The target was a CARD domain-containing protein from Mytilus, a genus of mussels. The site was a largely helical, acid-rich surface with short stretches of loop, and the binder was an antibody Fv.

Target sequence: MLHTHQIQLQKNYMMFVHGVDCKTDIADHLYQSDVLSTDEKEEICNSALTELESNRILYHILFWKGEDAYTHLLEALKHGEYQDVATEMEKTELSDQEIQLCQIGKYNKV

Starting Fv: VH: EVQLQQSGAELVKPGASVKLSCTASGFDITYHIIHWVKQRPEQGLEWIGRINPSNGYTKYDPKFQGKATITADTSSNTAYLQLSSLTSEDTAVYYCARISEEQYWGQGTTLTVSS VL: DIVLTQSQKFMSTSVGDRVSVTCKASQNVFNILAWYQQKPGQSPKALIYSASTRYSGVPDRFTGSGSGTDFTLTISNVQSEDLAEYFCQQSPFGLFTFGGGTKLEIK

The two are predicted to dock like this:
Amino acid sequence: MLHTHQIQLQKNYMMFVHGVDCKTDIADHLYQSDVLSTDEKEEICNSALTELESNRILYHILFWKGEDAYTHLLEALKHGEYQDVATEMEKTELSDQEIQLCQIGKYNKV
Amino acid sequence: EVQLQQSGAELVKPGASVKLSCTASGFDITYHIIHWVKQRPEQGLEWIGRINPSNGYTKYDPKFQGKATITADTSSNTAYLQLSSLTSEDTAVYYCARISEEQYWGQGTTLTVSS
Amino acid sequence: DIVLTQSQKFMSTSVGDRVSVTCKASQNVFNILAWYQQKPGQSPKALIYSASTRYSGVPDRFTGSGSGTDFTLTISNVQSEDLAEYFCQQSPFGLFTFGGGTKLEIK
């Protein structure tokens, strides 16, 4: 995930982890898009997990995925009828300082 | 020409079950989430649940767990709402809907539970 | 659980006026709030999502505002066809919840 996308996702952490159910349509879409491996999908979709627990696991996995992962997440949210969440994530602006740090590679992410 | 056509009005006795239908024309329900909404007079809108017909996955409002069962038959392009153990509280109009940037609602089905 | 409260059950207005329908959430819902319209004898219709984004085909006299816990649907230049009940809606984890509704009457 690009540094700019990591900042956008992190700024929306509480909205994301409390707002969605990732265990079905979102996880399936991300698997079809080759963002999630089979093992990662199985971990997220474990029936013993709450939605909140699954969302936290998905968030952690996505941070370290390739540069297209954020775009696929936004598409998955829209397919799962979480267009509100996708819209808020797309609208999230970075500060001039955050943009500058991403451009020179000094922004550290989780 | 996109439509959700709901089944006709029902009059049923307490304790019975009923199965309401919602048939799509002009689109394939396989690719769209179908919602069910209850409306009693003076009570406003109550969301019952939804189904993804492509995989059969459902979600329900906790108040309708054990009361409602949502199913879909993609070969007939139809979603269903089954209500069990009917009481007078189940007397309402029931809507099916596809809710996205383009939204379509069924016309509603009136269910009356009366002894 | 998140409760949506529409404290005004009934409102009256006149054609050409500006009216505001309010909704209060029991917890922070960020901008994740929708507005629905139901005209007499008709099915519901979604108007607004993400607090302020209009659905396709919704007239621009309908505007949504607010964030966090306090939200407003404003109808400018009220028309006679705006006679309806208006509901706010939230969907945590994809579980839809409606407010109690506000009936708008046209004098």
């Amino acid at each position: 995930m690009l540094h700019t996308h990591q900042i956008q996702l992190q700024k929306n952490y509480m909205m994301f982890v409390h707002g969605v159910d990732c265990k079905t349509d979102i996880a399936d879409h991300l698997y079809q898009s080759d963002v999630l491996s089979t093992d990662e999908k199985e971990e997220i979709c474990n029936s013993a997990l709450t939605e909140l627990e699954s969302n936290r696991i998905l968030y952690h996995i996505l941070f370290w995925k390739g540069e297209d992962a954020y775009t696929h997440l936004l598409e998955a949210l829209k397919h799962g009828e979480y267009q509100d969440v996708a819209t808020e994530m797309e609208k999230t602006e970075l500060s001039d300082q955050e943009i500058q740090l991403c451009q020179i590679g000094k922004y550290n992410k989780v | 020409e996109v439509q959700l056509q709901q089944s006709g009005a029902e009059l049923v006795k307490p304790g019975a079950s009923v199965k309401l239908s919602c048939t799509a024309s002009g689109f394939d329900i396989t690719y769209h989430i179908i919602h069910w909404v209850k409306q009693r007079p003076e009570q406003g809108l109550e969301w019952i649940g939804r189904i993804n017909p492509s995989n059969g996955y459902t979600k329900y409002d906790p108040k309708f767990q054990g009361k409602a069962t949502i199913t879909a038959d993609t070969s007939s392009n139809t979603a269903y709402l089954q209500l069990s153990s009917l009481t007078s509280e189940d007397t309402a109009v029931y809507y099916c809907a596809r809710i996205s940037e383009e939204q379509y609602w069924g016309q509603g089905t009136t269910l009356t539970v009366s002894s | 659980d998140i409760v949506l409260t529409q404290s005004q059950k009934f409102m009256s207005t006149s054609v050409g006026d500006r009216v505001s329908v309010t909704c209060k959430a029991s917890q922070n819902v960020f901008n994740i709030l929708a507005w629905y319209q139901q005209k007499p004898g008709q099915s519901p219709k979604a108007l607004i999502y993400s607090a302020s984004t209009r659905y396709s085909g919704v007239p621009d006299r309908f505007t949504g505002s607010g964030s966090g816990t306090d939200f407003t649907l404003t109808i400018s230049n009220v028309q006679s066809e705006d006679l309806a009940e208006y509901f706010c809606q939230q969907s945590p984890f994809g579980l839809f919840t409606f407010g109690g509704g506000t009936k708008l009457e046209i004098k």

All structures and outcomes here came from computational prediction, and none was tested at the bench. Numbering runs sequentially along each chain rather than by an antibody scheme. H: and L: mark heavy- and light-chain positions, and residues without a prefix belong to the target.

In the starting model, CDR-H2 faced Asp21, Thr24 and Asp25, while CDR-H1 met Glu81. CDR-L1 and the CDR-L2 region lay along Met14, Met15 and the helix from Gln83 to Glu88, and CDR-L3 reached His18, Gly19, Val20 and Glu51. Each mutant was built on and compared with the template, meaning the best design at that point, initially the starting Fv.

Applied to the template, L:L33V was predicted to be binding-neutral. Neither the leucine nor the smaller valine at this CDR-L1 position kept steady contact with the target, so the interface apparently had little at stake. The edit was not kept.

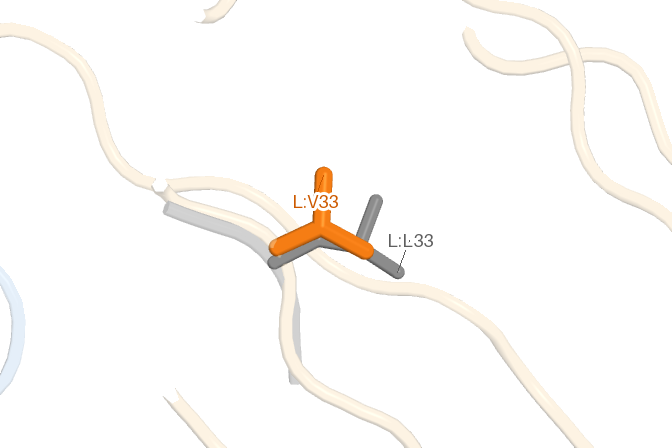
L:L33V, with no target residue near enough to draw, in the close-up colours of gray for the old side chain, orange for the new and blue for the target. Here and below, any dashes link polar atoms that lie close in one sampled model; the discussion ignores those that don't recur across predictions.

With L:Y49L, the binder was expected to hold the target less avidly, and the template stayed. The framework tyrosine had rested against Gln83 and Asp84. Leucine still reached both, and L:Thr53 settled against Thr87, but the hydrogen bond from L:Tyr55 to Gln83 disappeared. A flat ring probably covered this part of the helix better than a branched aliphatic group.

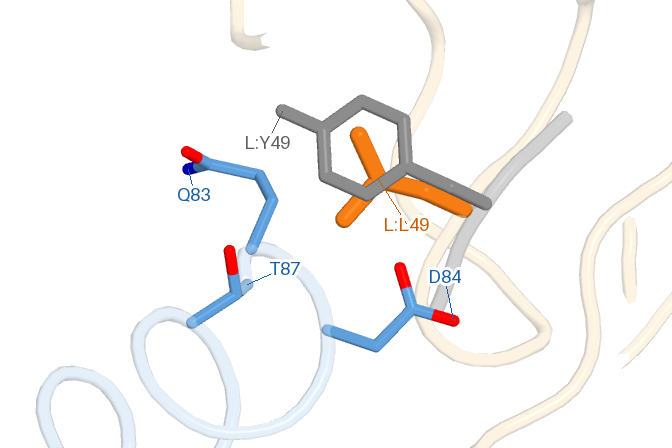
L:Y49L beside target Gln83, Asp84 and Thr87.

The L:N31T mutant was set against the template, and its predicted binding was indistinguishable. The CDR-L1 asparagine had both leaned on Glu88 and hydrogen-bonded to it. Threonine kept only the hydrogen bond, which suggested that a small donor was enough here. Asparagine was retained.

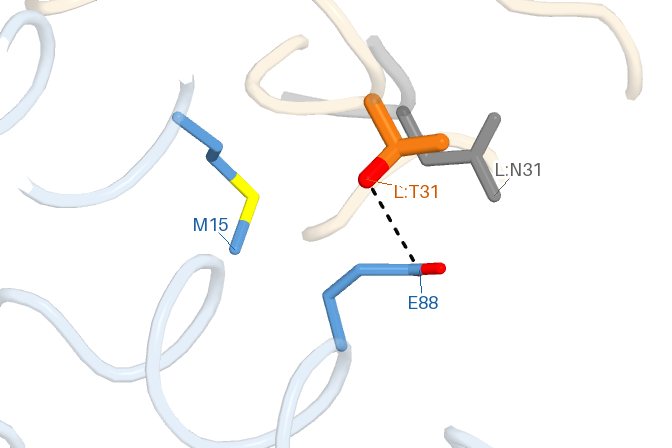
L:N31T with target Met15 and Glu88.

H:K59S disfavored binding in the prediction and was dropped. The CDR-H2 lysine had formed a salt bridge with Asp21, whereas the short, neutral serine only grazed Asp21 and Glu51. H:Arg50 also lost its salt bridge to Asp25 and its hydrogen bond to the Gly80 backbone, moving against Thr24, and H:Ile33 slid from Glu81 to Thr24 and Asp25. The lysine's charge and reach seemed to help anchor the heavy chain on this acidic patch.

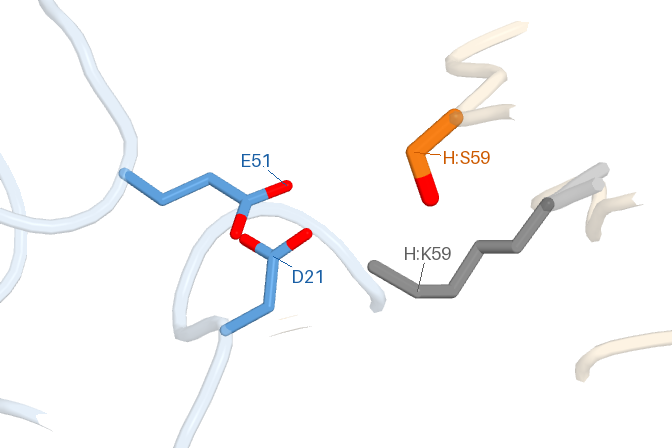
H:K59S near target Asp21 and Glu51.

With L:F93G, the modelled Fv bound less avidly, so the edit was set aside. The CDR-L3 phenylalanine had nestled against His18, Val20 and Glu51. Glycine preserved the main-chain hydrogen bond with Gly19 and added another to Tyr82, and H:Lys59 picked up a salt bridge to Glu51, though L:Ser50 lost its bond to the Asp84 backbone. The gains apparently could not make up for the space left by a large side chain.

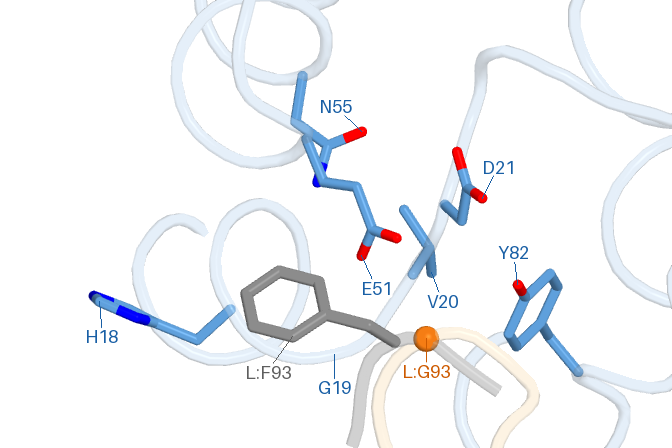
L:F93G among target His18, Gly19, Val20, Glu51 and Tyr82.

Compared with the template, the L:Y49N mutant showed inferior computed binding and was discarded. Asparagine touched Asp84 but no longer Gln83, and the bond from L:Tyr55 to Gln83 was again lost. A small polar group seemed no better able than leucine to stand in for the ring.

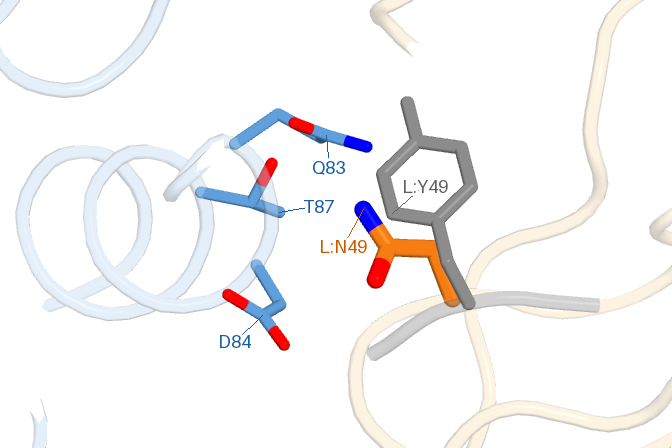
L:Y49N with target Gln83, Asp84 and Thr87.

L:T53A came out binding-neutral in the prediction and was not adopted. The CDR-L2 threonine had only brushed Thr87, and alanine made no lasting contact, consistent with a peripheral position. A salt bridge appeared between H:Lys59 and Glu51 without bringing a net gain.

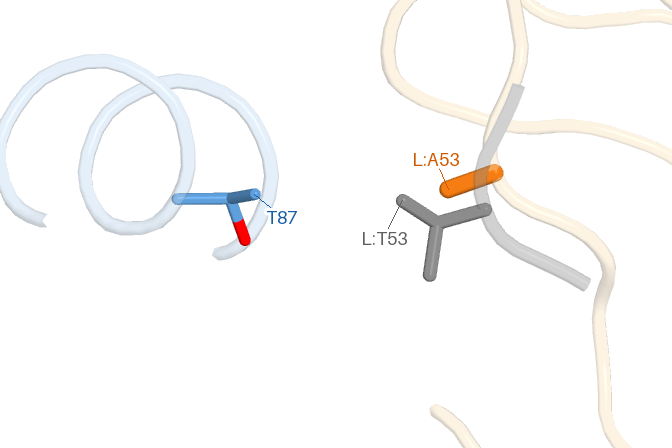
L:T53A next to target Thr87.

With L:S50R, the binder was predicted to engage the target less avidly, and serine stayed. This CDR-L2 serine had sat against Asp84 and hydrogen-bonded to its backbone. Arginine lay across Asp84 and Thr87 and formed a salt bridge with Glu88, but it gave up that hydrogen bond and brought its positive charge close to Lys91. CDR-L3 gained backbone bonds to Tyr82, while L:Tyr49 and L:Tyr55 lost hold of Gln83 and H:Arg50 of Gly80. Bulk probably disturbed a close fit, with charge repulsion perhaps adding to the cost.

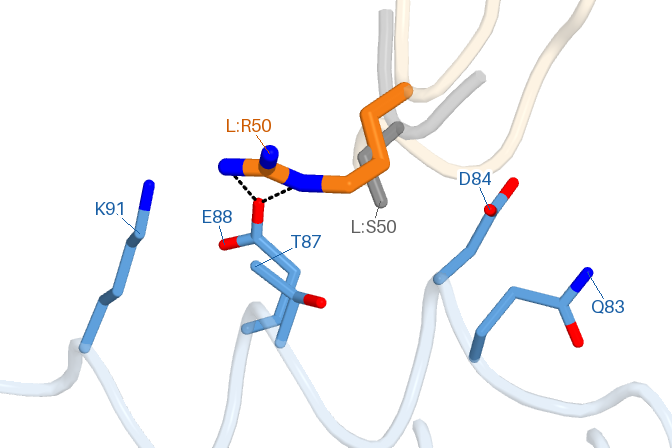
L:S50R alongside target Asp84, Thr87, Glu88 and Lys91.

Set against the template, the L:G94D mutant was far inferior in predicted binding and was rejected. The CDR-L3 glycine had lain at the edge of contact with Gly19 and Tyr82. The mutant could not be placed reliably on the target, so its contacts could not be read. Plausibly there was no room for a side chain, or a carboxylate was unwelcome near Asp21.

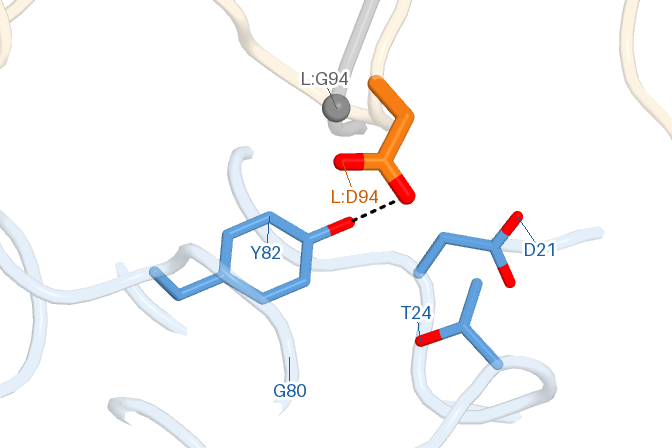
L:G94D with target Asp21, Thr24, Gly80 and Tyr82.

Applied to the template, H:S100G favored binding in the prediction. The CDR-H3 serine had made no consistent target contact, whereas the glycine backbone hydrogen-bonded to Gln83. H:Arg50 lost its bond to the Gly80 backbone. Glycine's small size and flexibility may have let the loop bring its main chain up to the target. This mutant became the template.

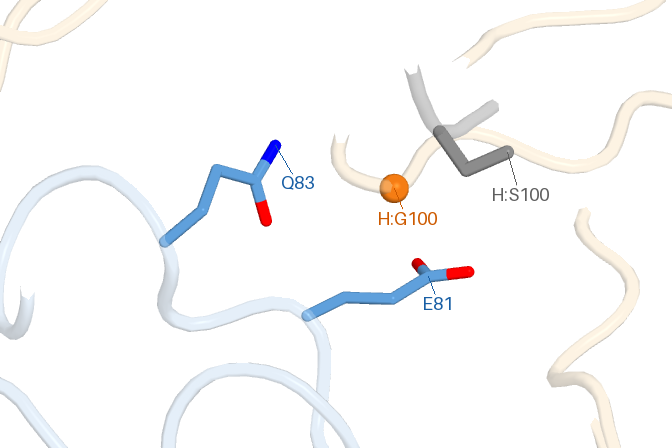
H:S100G near target Glu81 and Gln83.

With L:P92A, the binder was expected to bind far less avidly, and the edit was not carried forward. Both residues at this CDR-L3 position only skimmed His18 and Gly19, so the contacts did not explain the drop. The smaller, more flexible alanine may have supported the loop's shape poorly.

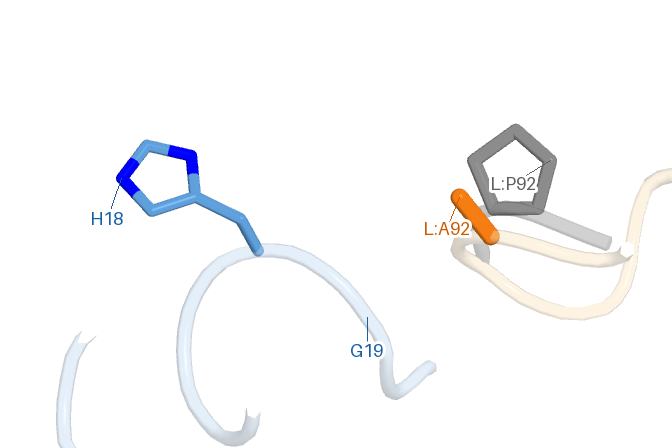
L:P92A beside target His18 and Gly19.

The L:S52L mutant proved inferior to the template in computed binding and was dropped. Serine and leucine alike made only glancing contact with Lys91 from CDR-L2. The contacts offered no clear cause, though a hydrophobic group may have been poorly suited to this polar edge.

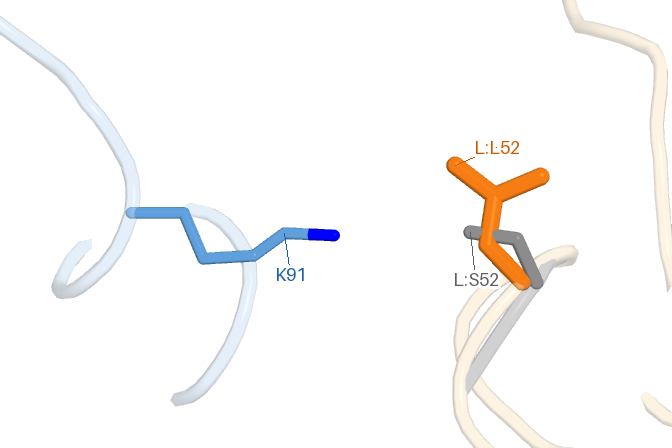
L:S52L near target Lys91.

L:Y49Q was predicted to disfavor binding, and tyrosine remained. In this template the ring spanned Gln83, Asp84 and Thr87, which glutamine scarcely reached. L:Tyr55 lost its bond to Gln83, and a new contact between H:Asn52 and Asp25 did not compensate. A longer amide apparently still lacked the breadth of the ring.

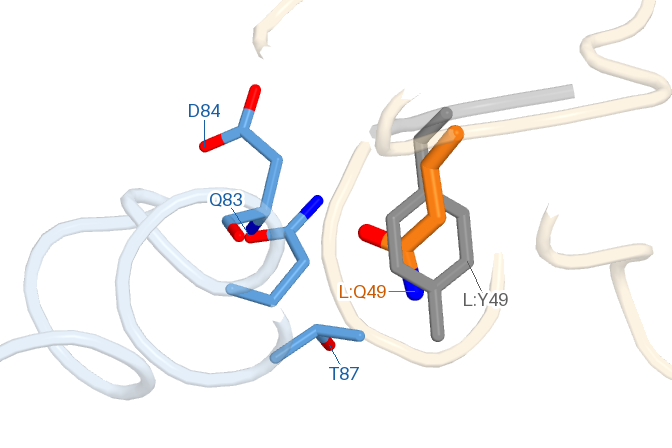
L:Y49Q with target Gln83, Asp84 and Thr87.

With L:F93R, the modelled binder held the target more avidly. Like phenylalanine, arginine lay against Val20 and Glu51 and kept the main-chain bond with Gly19. In place of the ring's contact with His18, it hydrogen-bonded to that residue's backbone, and it formed a salt bridge with Glu51. It seemed to fill the space that glycine had left empty while also matching the local charge. The edit joined H:S100G in the template.

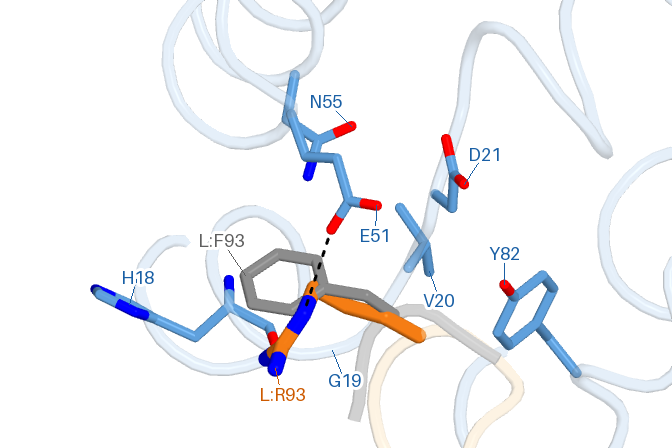
L:F93R among target His18, Gly19, Val20, Glu51 and Tyr82.

The L:Y49N mutant was built again on this newer template, and its predicted binding was far inferior. Of the tyrosine's contacts with Gln83, Asp84 and Thr87, only that with Asp84 survived. The heavy chain also lost hydrogen bonds from H:Tyr31 to His79, H:Ile99 to Glu81 and H:Asn55 to Thr24, while H:Asn52 and H:Asn55 bonded to Asp25. The ring may therefore have helped to seat the whole Fv, and it was retained.

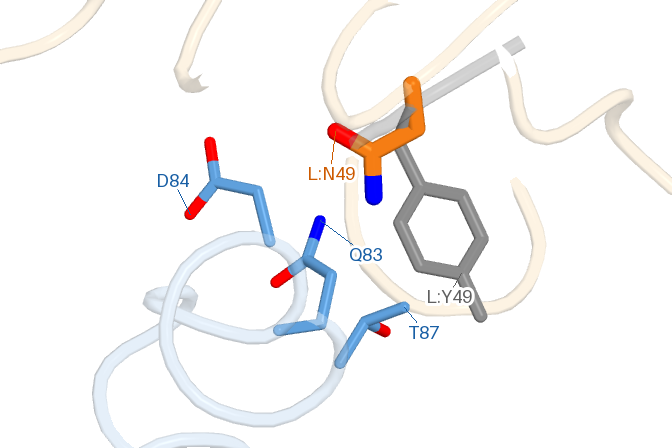
L:Y49N against target Gln83, Asp84 and Thr87.

Applied to the template, L:S50Q strongly disfavored modelled binding and was discarded. Glutamine reproduced the serine's contacts with Asp84 and Thr87 and its hydrogen bond to Glu88, but the bond from this position's backbone to Asp84 was gone. The links from H:Tyr31 to His79 and H:Asn55 to Thr24 also broke, despite gains at Asp25 and Gly19. Because glutamine is neutral, size alone appeared sufficient to spoil the fit.

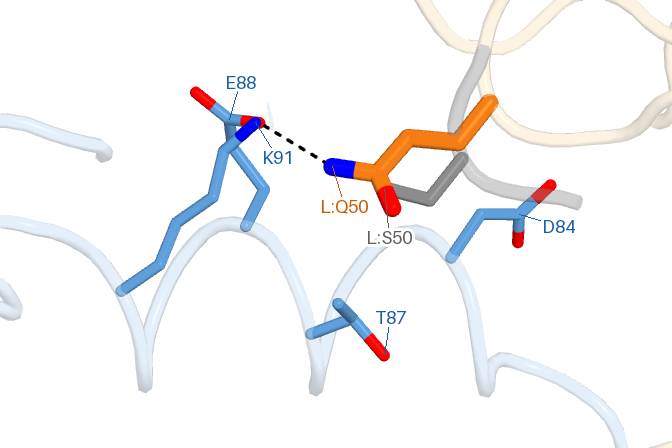
L:S50Q with target Asp84, Thr87, Glu88 and Lys91.

With L:S50R on this template, the binder was expected to bind far less avidly, and serine again stayed. Arginine paired with Glu88 but sat near Lys91 and forfeited the backbone bond to Asp84. The heavy chain lost hydrogen bonds to Thr24, His79 and Glu81, while making other contacts with Asp25 and Glu81. As with glutamine, a long side chain probably kept the loop from lying flush with the helix.

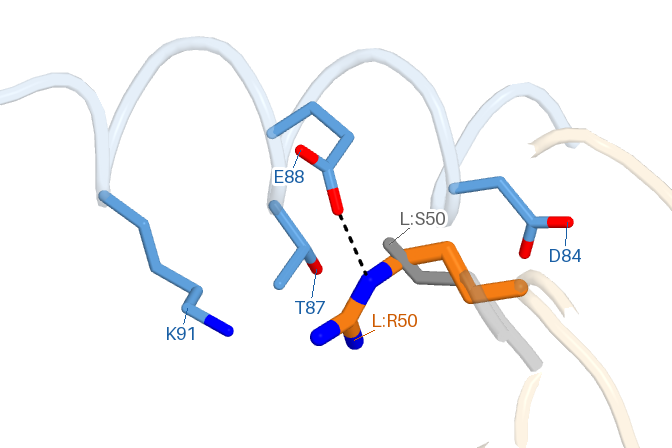
L:S50R beside target Asp84, Thr87, Glu88 and Lys91.

The L:P92V mutant was set against the template, and its predicted binding was superior. Valine, like proline, hardly met His18 and Gly19, and the differences lay elsewhere. L:Phe30 gained contact with His18, L:Ile32 shifted from Met15 to Gly19, and H:Lys59 formed a salt bridge with Asp25, while L:Asn31 loosened against Glu88 and H:Asn55 lost its bond to Thr24. The effect was probably indirect: branched valine may have supplied bulk and restraint that alanine lacked, while seating the loop differently from proline. The edit was kept.

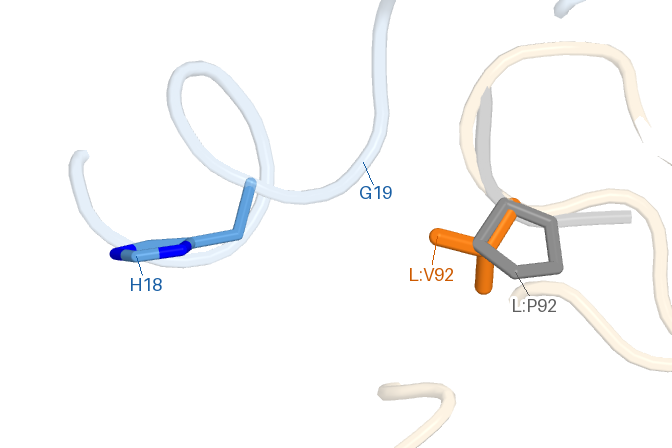
L:P92V next to target His18 and Gly19.

That mutant was the best design overall. It carried H:S100G/L:P92V/L:F93R, had a confidently modelled interface, and was predicted to bind far better than the starting Fv.

Final Fv: VH: EVQLQQSGAELVKPGASVKLSCTASGFDITYHIIHWVKQRPEQGLEWIGRINPSNGYTKYDPKFQGKATITADTSSNTAYLQLSSLTSEDTAVYYCARIGEEQYWGQGTTLTVSS VL: DIVLTQSQKFMSTSVGDRVSVTCKASQNVFNILAWYQQKPGQSPKALIYSASTRYSGVPDRFTGSGSGTDFTLTISNVQSEDLAEYFCQQSVRGLFTFGGGTKLEIK

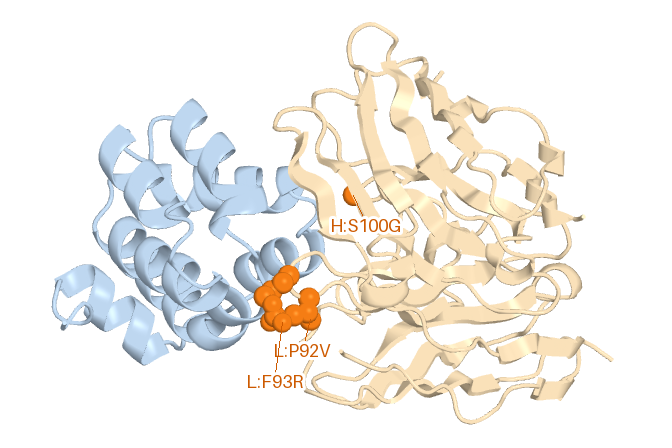
The whole final complex, with the target in pale blue, the binder in pale orange and the side chains that differ from the start as orange spheres.

The predictions favored long, positively charged side chains where they could meet the target's acids without crowding: L:Arg93 at Glu51, and H:Lys59 with H:Arg50 at Asp21 and Asp25. Along the Gln83 to Glu88 helix they favored a close fit, with a broad ring at L:49, a small serine at L:50 and a modest hydrogen-bond donor at L:31. Glycine suited H:100 and L:94, whose backbones bonded to Gln83 and Tyr82 in the final model, and valine suited L:92. L:Phe30 and L:Ile32 supplied hydrophobic cover around Met14, Met15 and Val85, and H:Ile33 and H:His35 held Glu81, though these positions were not varied. L:33 and L:53 tolerated the smaller residues tried.

The predictions argued against shortening the side chain at H:59 or L:93, replacing the L:49 ring with leucine or an amide, and placing alanine at L:92, aspartate at L:94 or leucine at L:52. They also disfavored a long side chain at L:50, even one that gained a salt bridge on this acidic surface.